The target is an M23 family metallopeptidase from unclassified Oscillospiraceae, possibly a single domain of it.

Target sequence: MADAAGQDGGENLAEQVQETSGSVSQTVPAAETFDFQAQDHLAWPISGNVVLDYSMDGTIYFPTLKQYRYNPAIVISGAVGTPVTAAADGKVTDVSVHAETGTTVTVDLGGGYTAIYGQLKEVPVKEGSVLSAGDLVGYVSEPTKYYSTEGSNLYFALQKDGAPTDPVEYLQ

Starting minibinder: SEEEERYYQLQREMGAIADEYMDLVGEYLLENNPDGELSEEDEEYLRRLYEEGERRMEELRRKYQ

The two are predicted to dock like this:
Amino acid sequence: MADAAGQDGGENLAEQVQETSGSVSQTVPAAETFDFQAQDHLAWPISGNVVLDYSMDGTIYFPTLKQYRYNPAIVISGAVGTPVTAAADGKVTDVSVHAETGTTVTVDLGGGYTAIYGQLKEVPVKEGSVLSAGDLVGYVSEPTKYYSTEGSNLYFALQKDGAPTDPVEYLQ
Amino acid sequence: SEEEERYYQLQREMGAIADEYMDLVGEYLLENNPDGELSEEDEEYLRRLYEEGERRMEELRRKYQ
Repeated sequence: MADAAGQDGGENLAEQVQETSGSVSQTVPAAETFDFQAQDHLAWPISGNVVLDYSMDGTIYFPTLKQYRYNPAIVISGAVGTPVTAAADGKVTDVSVHAETGTTVTVDLGGGYTAIYGQLKEVPVKEGSVLSAGDLVGYVSEPTKYYSTEGSNLYFALQKDGAPTDPVEYLQ
Repeated sequence: SEEEERYYQLQREMGAIADEYMDLVGEYLLENNPDGELSEEDEEYLRRLYEEGERRMEELRRKYQ
């Protein structure tokens, strides 16, 4: 008999041997495939009010610019430092800095859908990062000059097959 | 369908124009408006960019009618 007495002093490993039956990690690795569909929903990435609506069929007024413009996104008010969370499962394809949207994270949701989060700071993700809905994407930054009158906010856009799409239609 | 493809293509091109405007304005504000307040000259420049963008949007709509 070479039970726990026959092995070293680590007989907790004998109990951990039970996990060999649970080690099915050799199944085909689930490619992180994302397939967002038209009937699927987005979670709100922060709690706040939409202060600039999506509009590509007409223009809306941008107070900072004192101009009417098309808006391919929504702009959601939020205090500086508010955590921003992923609206859906996806894979980060870009993290970059732009004069208008600040630090901006782009996420492939699959199904031809892309989510874009701007006005961020302290972003803990990079190209290749895999996100589940609710995962931290970053925090609301001080606004860029493009939104100085609107104040601190999250820039949030959705695209379908490269075309801007109103994210409010998907948000729950 | 062929009509759906035209719709999405129009939306993509309109989105690209909107993005181009955002980039131009963002860069302008960084270089020309350090206090974040618009001067009369700033407002006039932005108005001209708006008018150019509107002309381009109208051209796109005609192209995809």

All structures and all gains, losses and neutral effects described here were computed, not measured.

## Mutant 1: V25Q

Val25, in the binder's first helix, lay against target Leu65 and Tyr146. Judged against the starting design, the first parent, V25Q gave much weaker predicted binding. The glutamine left both residues and hydrogen-bonded to target Arg69. In this setting, the polar contact apparently did not repay the lost hydrophobic ones.

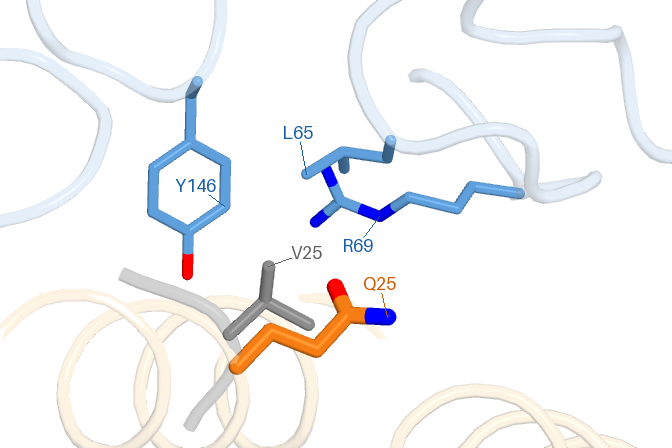
V25Q with target Leu65, Arg69 and Tyr146, showing the old side chain in gray, the new in orange and the target's residues in blue. These views use one predicted model apiece and draw its polar contacts as dashes; some don't hold up in repeat predictions, and the text doesn't count them.

## Mutant 2: L38P and Y50H

Binder Leu38, in the connecting loop, touched target Leu65, while Tyr50, in the second helix, rested on target Tyr68 and Arg69. The pair was predicted to lower affinity sharply. His50 kept those partners and added target Thr59 and a hydrogen bond to Tyr68's backbone, but Pro38 only grazed the target. Lost loop packing may explain this, though neither swap was isolated.

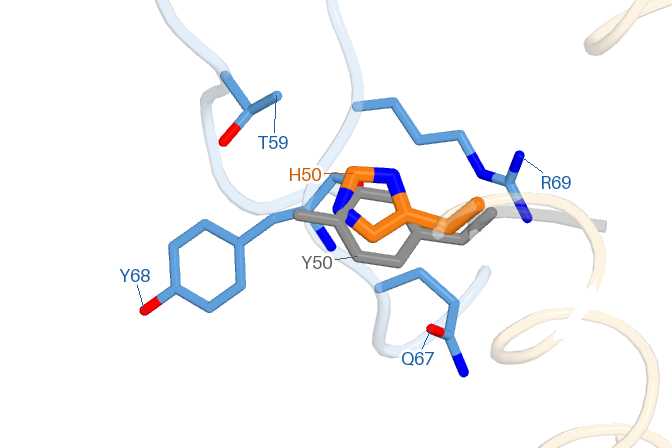
Y50H with target Thr59, Gln67, Tyr68 and Arg69.

## Mutant 3: L46I

Leu46, in the binder's second helix, met target Leu65 and Gln67. L46I was a loss for predicted binding. Isoleucine only skimmed them, probably because branching nearer the backbone put its bulk in the wrong place.

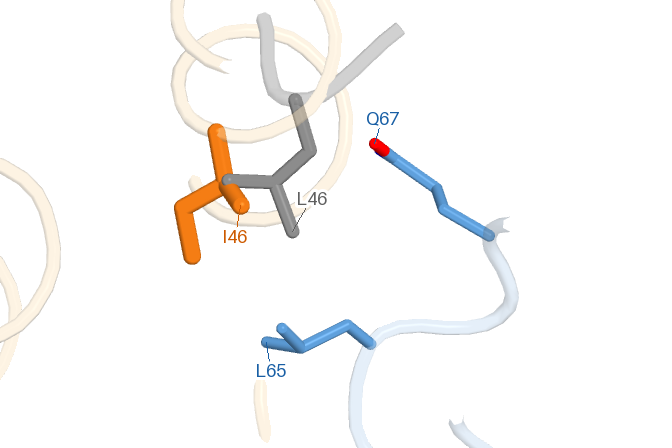
L46I with target Leu65 and Gln67.

## Mutant 4: M57F

Binder Met57, further along that helix, leaned on target Tyr70. With M57F, the binder was expected to bind far less avidly. Phenylalanine still touched Tyr70, so the contacts leave the drop unexplained, although a rigid ring may fit less easily than methionine.

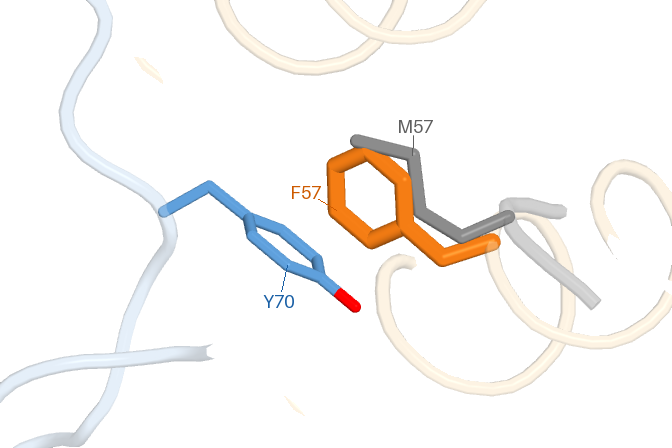
M57F with target Tyr70.

## Mutant 5: Y50V

Binder Tyr50 covered target Tyr68 and Arg69. The Y50V mutant was modelled to bind about as well as the parent, which was retained. Valine kept Arg69 and traded Tyr68 for Gln67, suggesting that the ring was dispensable.

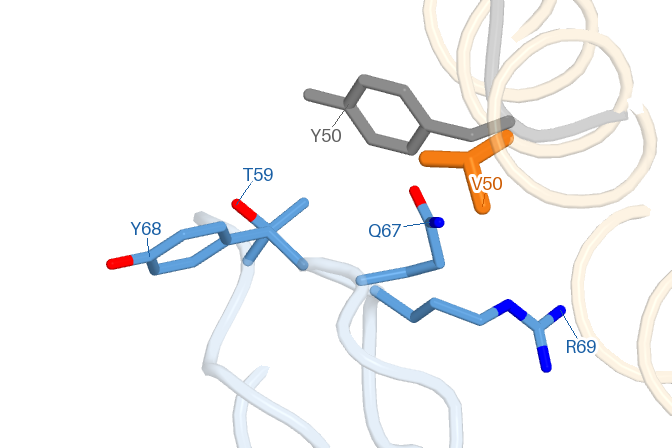
Y50V with target Thr59, Gln67, Tyr68 and Arg69.

## Mutant 6: L49H and E54Q

In the binder's second helix, Leu49 brushed target Arg69 and Glu54 hydrogen-bonded to target Tyr70. Against the parent, these swaps greatly diminished predicted binding. The mutant could not be placed reliably on the target. Glutamine may be a poorer acceptor for the tyrosine hydroxyl, but the histidine could also be responsible.

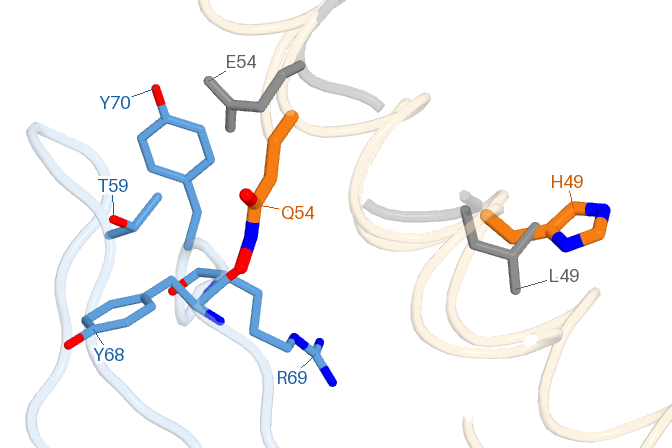
E54Q and L49H with target Thr59, Tyr68, Arg69 and Tyr70.

## Mutant 7: L30A and L38A

Binder Leu30, late in the first helix, touched target Ala99, and binder Leu38 touched target Leu65. The double swap was computed to be strongly affinity-lowering. No dependable binding arrangement emerged. Shortening both leucines plausibly removed too much hydrophobic surface around the loop.

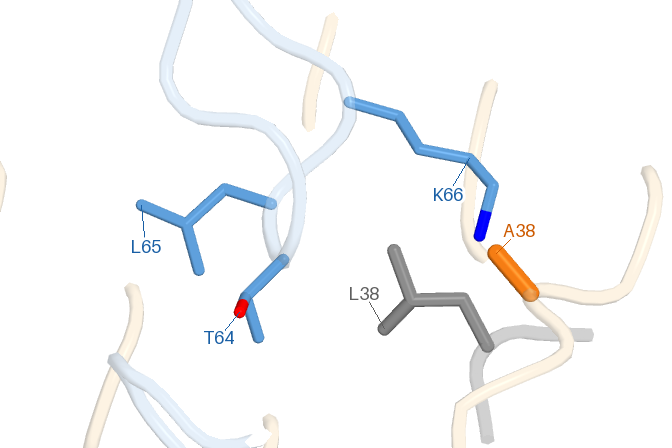
L38A with target Thr64, Leu65 and Lys66.

## Mutant 8: L29F

Leu29, in the binder's first helix, sat against target Lys145. L29F was a gain for predicted binding and became the parent. The binder shifted, bringing Phe29 onto target Leu65 and Lys66, and binder Met22 onto target Phe62 and Leu65. The larger ring probably favored a seating that covered this hydrophobic patch better.

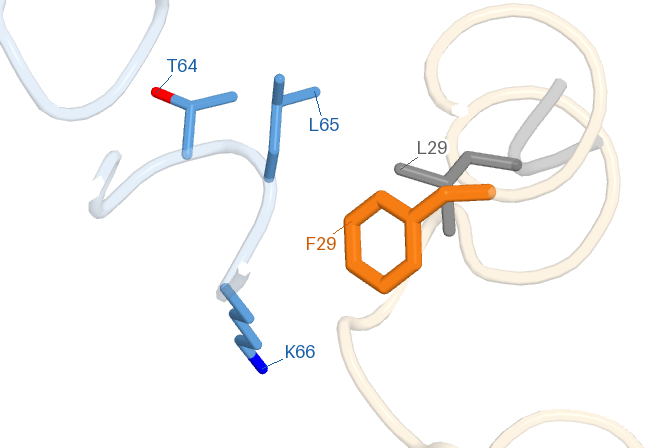
L29F with target Thr64, Leu65 and Lys66, the old binder laid onto the new pose.

## Mutant 9: Q11M

Gln11, early in the binder's first helix, lightly touched target Ala163 and Pro164. With Q11M, the binder was expected to hold the target much less tightly. Methionine made only glancing contacts, while binder Met22 lost target Leu65 and Phe29 lost target Lys66. The cost may have been indirect, since other contacts were gained and the local ones explain little.

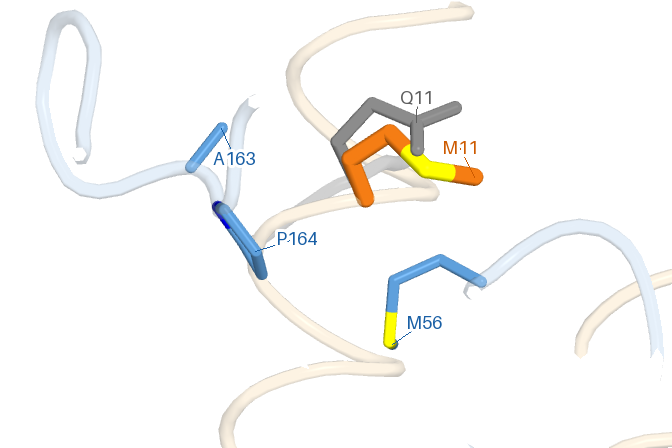
Q11M with target Met56, Ala163 and Pro164.

## Mutant 10: Y21S

Binder Tyr21, midway along the first helix, made a backbone hydrogen bond with target Arg69. The Y21S mutant bound worse in the prediction. Serine also hydrogen-bonded to Arg69, but contacts around the binder's loop rearranged. The ring may have helped hold the binder in position.

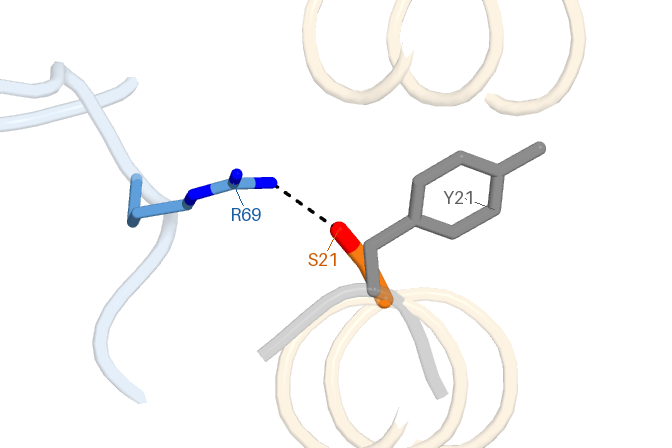
Y21S with target Arg69.

## Mutant 11: M14Q

Met14, in the binder's first helix, nestled against target Met56. Compared with the parent, M14Q severely reduced predicted binding, and the model found no convincing placement. Since glutamine is similar in length, the site probably needed methionine's nonpolar character.

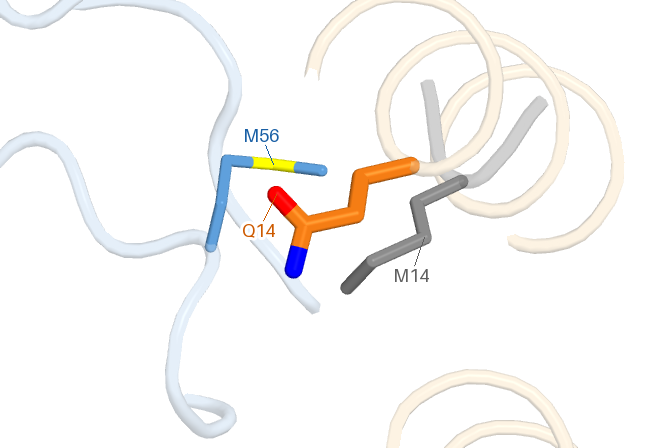
M14Q with target Met56.

## Mutant 12: A18K and L30G

In the binder's first helix, Ala18 touched target Met56, and Leu30 now met target Leu65, Lys145 and Tyr146. The pair was predicted to be heavily affinity-lowering. Lys18 hydrogen-bonded to Met56's backbone and reached target Tyr70, while Gly30 made only backbone hydrogen bonds. Binder Met22 lost target Phe62 and Leu65. Crowding by lysine or the missing leucine could each account for this.

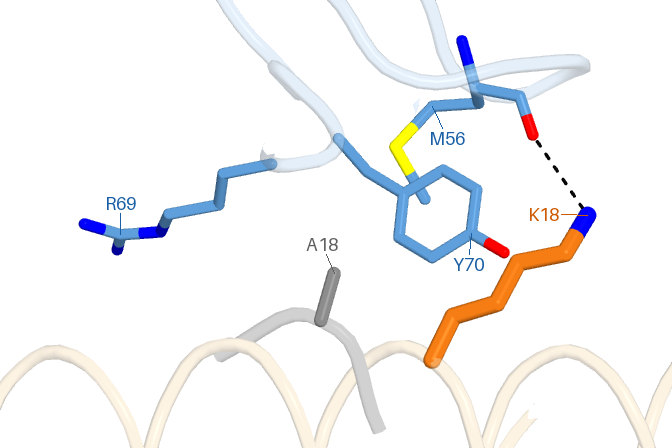
A18K with target Met56, Arg69 and Tyr70.

## Mutant 13: V25Q and G53E

Binder Val25 now touched target Leu65 and Arg69, while Gly53, in the second helix, had no lasting contact. Together the swaps were a gain for predicted binding, and both were carried forward. Gln25 lay against target Gln67 and hydrogen-bonded to Arg69. Glu53 formed a salt bridge with Arg69 and touched target Tyr70.

V25Q alone had fared badly, so the new charge pairing is a tempting explanation. However, G53E was never tested alone, and Phe29 now covered Leu65, which may have made valine easier to give up.

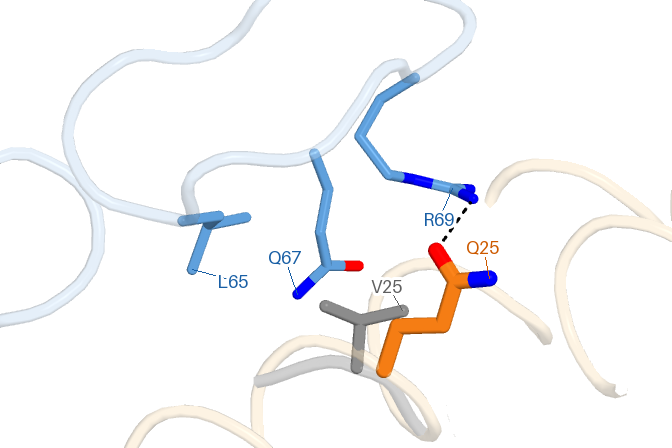
V25Q with target Leu65, Gln67 and Arg69.

## Mutant 14: A18P

Binder Ala18 made a backbone hydrogen bond with target Arg69. With A18P, the binder was expected to bind far less avidly, and its position became uncertain. Proline lacks an amide hydrogen and likely distorted the helix beside Arg69.

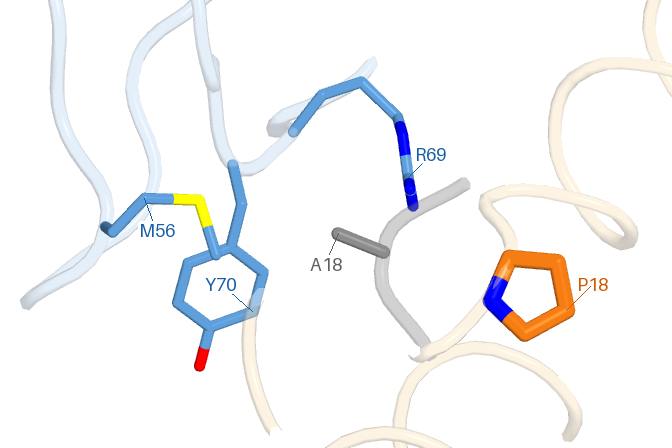
A18P with target Met56, Arg69 and Tyr70, the mutant laid onto the earlier design's pose.

## Mutant 15: Q11L and M22Y

Binder Gln11 grazed target Ala163 and Pro164, whereas Met22 sat among target Phe62, Leu65, Arg69, Glu100 and Tyr146. This mutant was modelled to bind worse. Leu11 stayed peripheral. Tyr22 hydrogen-bonded to target Glu100 and Tyr147 but left Phe62, Leu65 and Tyr146. That lost packing is a plausible cause, but Q11L could have contributed, as Q11M had been harmful alone.

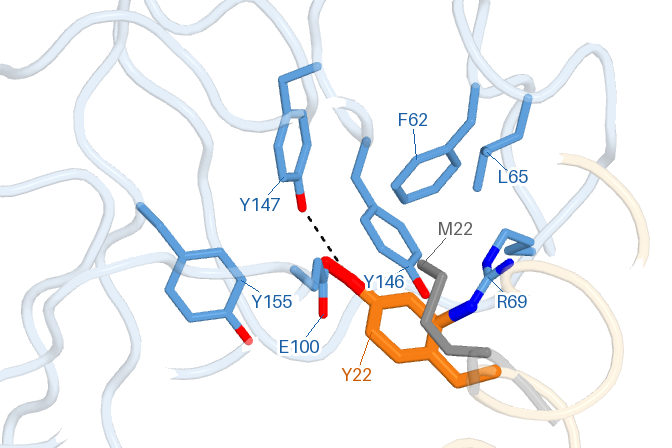
M22Y with target Phe62, Leu65, Arg69, Glu100, Tyr146, Tyr147 and Tyr155.

## Mutant 16: E27P

Glu27, in the binder's first helix, just reached target Tyr146. Relative to the parent, E27P diminished predicted binding. Proline kept that faint contact, but binder Met22 lost target Phe62, perhaps because the helix bent.

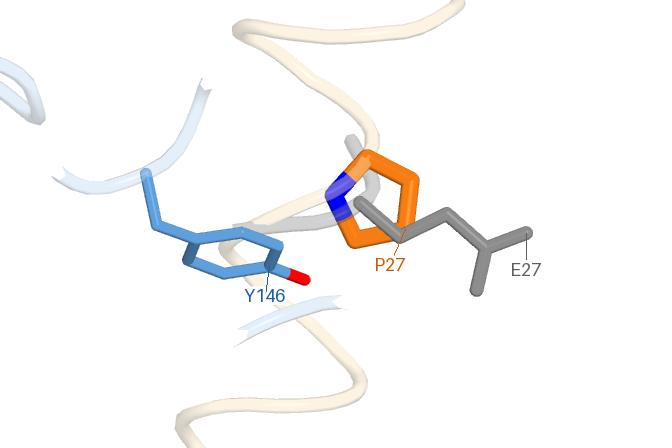
E27P with target Tyr146.

## Mutant 17: R12L and E54Q

Binder Arg12, in the first helix, hydrogen-bonded to the backbone of target Asp161 and lay along Gly162 and Ala163. Binder Glu54 hydrogen-bonded to target Tyr70. The pair was computed to lower affinity greatly. The binder shifted, and neither new residue kept a stable contact. Both mutants containing E54Q had now fared badly, casting suspicion on it without isolating it.

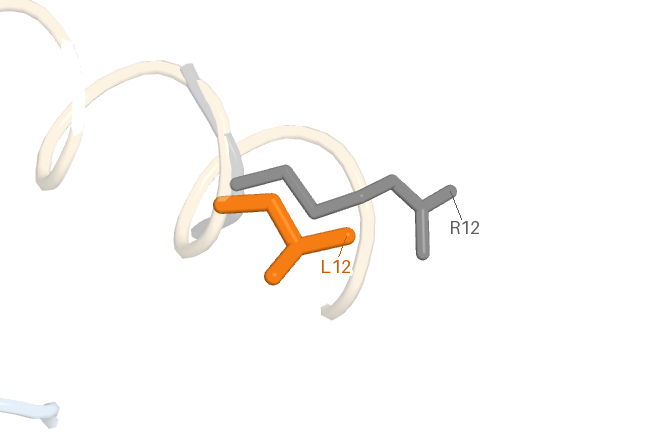
R12L with the old binder laid onto the new pose and no target residue close enough to draw.

## Mutant 18: L30F

Binder Leu30 rested against target Lys145 and Tyr146. L30F was a gain for predicted binding and entered the parent. Phenylalanine kept both partners and also reached target Leu65, probably spanning the patch more fully than leucine could.

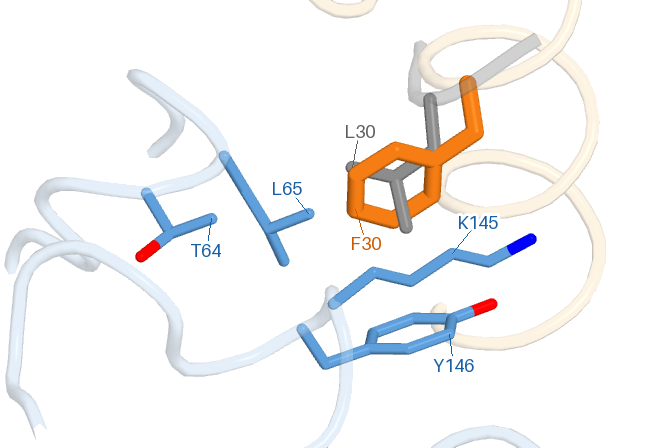
L30F with target Thr64, Leu65, Lys145 and Tyr146.

## Mutant 19: R12M

Binder Arg12 still hydrogen-bonded to target Asp161's backbone and flanked Gly162 and Ala163. With R12M, the binder was expected to bind much as before, so the parent stayed. Methionine lost the hydrogen bond but kept the packing, suggesting that a long, flexible chain mattered more than charge.

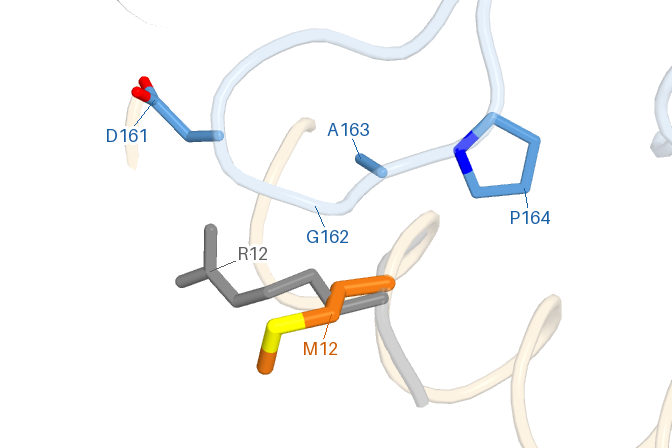
R12M with target Asp161, Gly162, Ala163 and Pro164.

## The resulting design

The best design was mutant 18, carrying V25Q, L29F, L30F and G53E. It was predicted to bind far better than the starting design, with a confidently modelled interface.

Final sequence: SEEEERYYQLQREMGAIADEYMDLQGEYFFENNPDGELSEEDEEYLRRLYEEEERRMEELRRKYQ

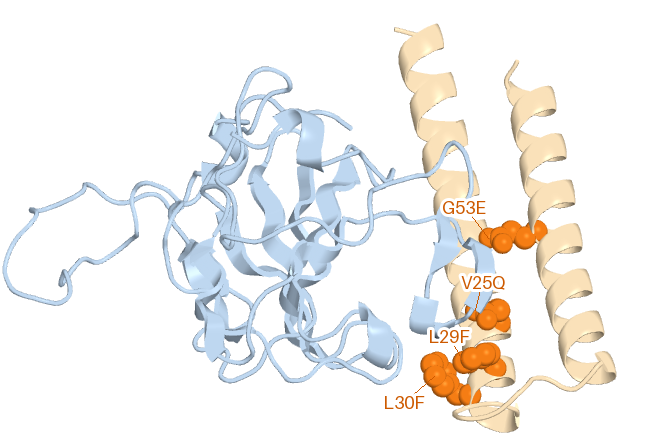
The final complex, with the target in pale blue, the binder in pale orange and side chains that differ from the start as orange spheres.

## What the target wants

The predictions favored hydrophobic cover for target Phe62, Leu65 and Tyr146, supplied by binder Met22, Phe29 and Phe30. They also favored nonpolar Met14 against target Met56, and leucine over isoleucine at binder position 46, beside target Gln67.

Around target Arg69 and Tyr70, the favored binder combined Gln25 with acidic Glu53, best treated as a pair. Glu54 and Arg61 hydrogen-bonded to Tyr70, and Met57 suited it better than phenylalanine. Binder position 50 tolerated valine, and position 12 accepted long, flexible arginine or methionine.

The predictions argued against prolines within the binder's first helix, shrinking Tyr21, and replacing Gln11 with methionine. On less direct evidence, they disfavored small residues at binder positions 30 and 38 and loss of Glu54's charge. New hydrogen bonds alone were a poor guide, as several mutants gained them while losing packing and predicted affinity.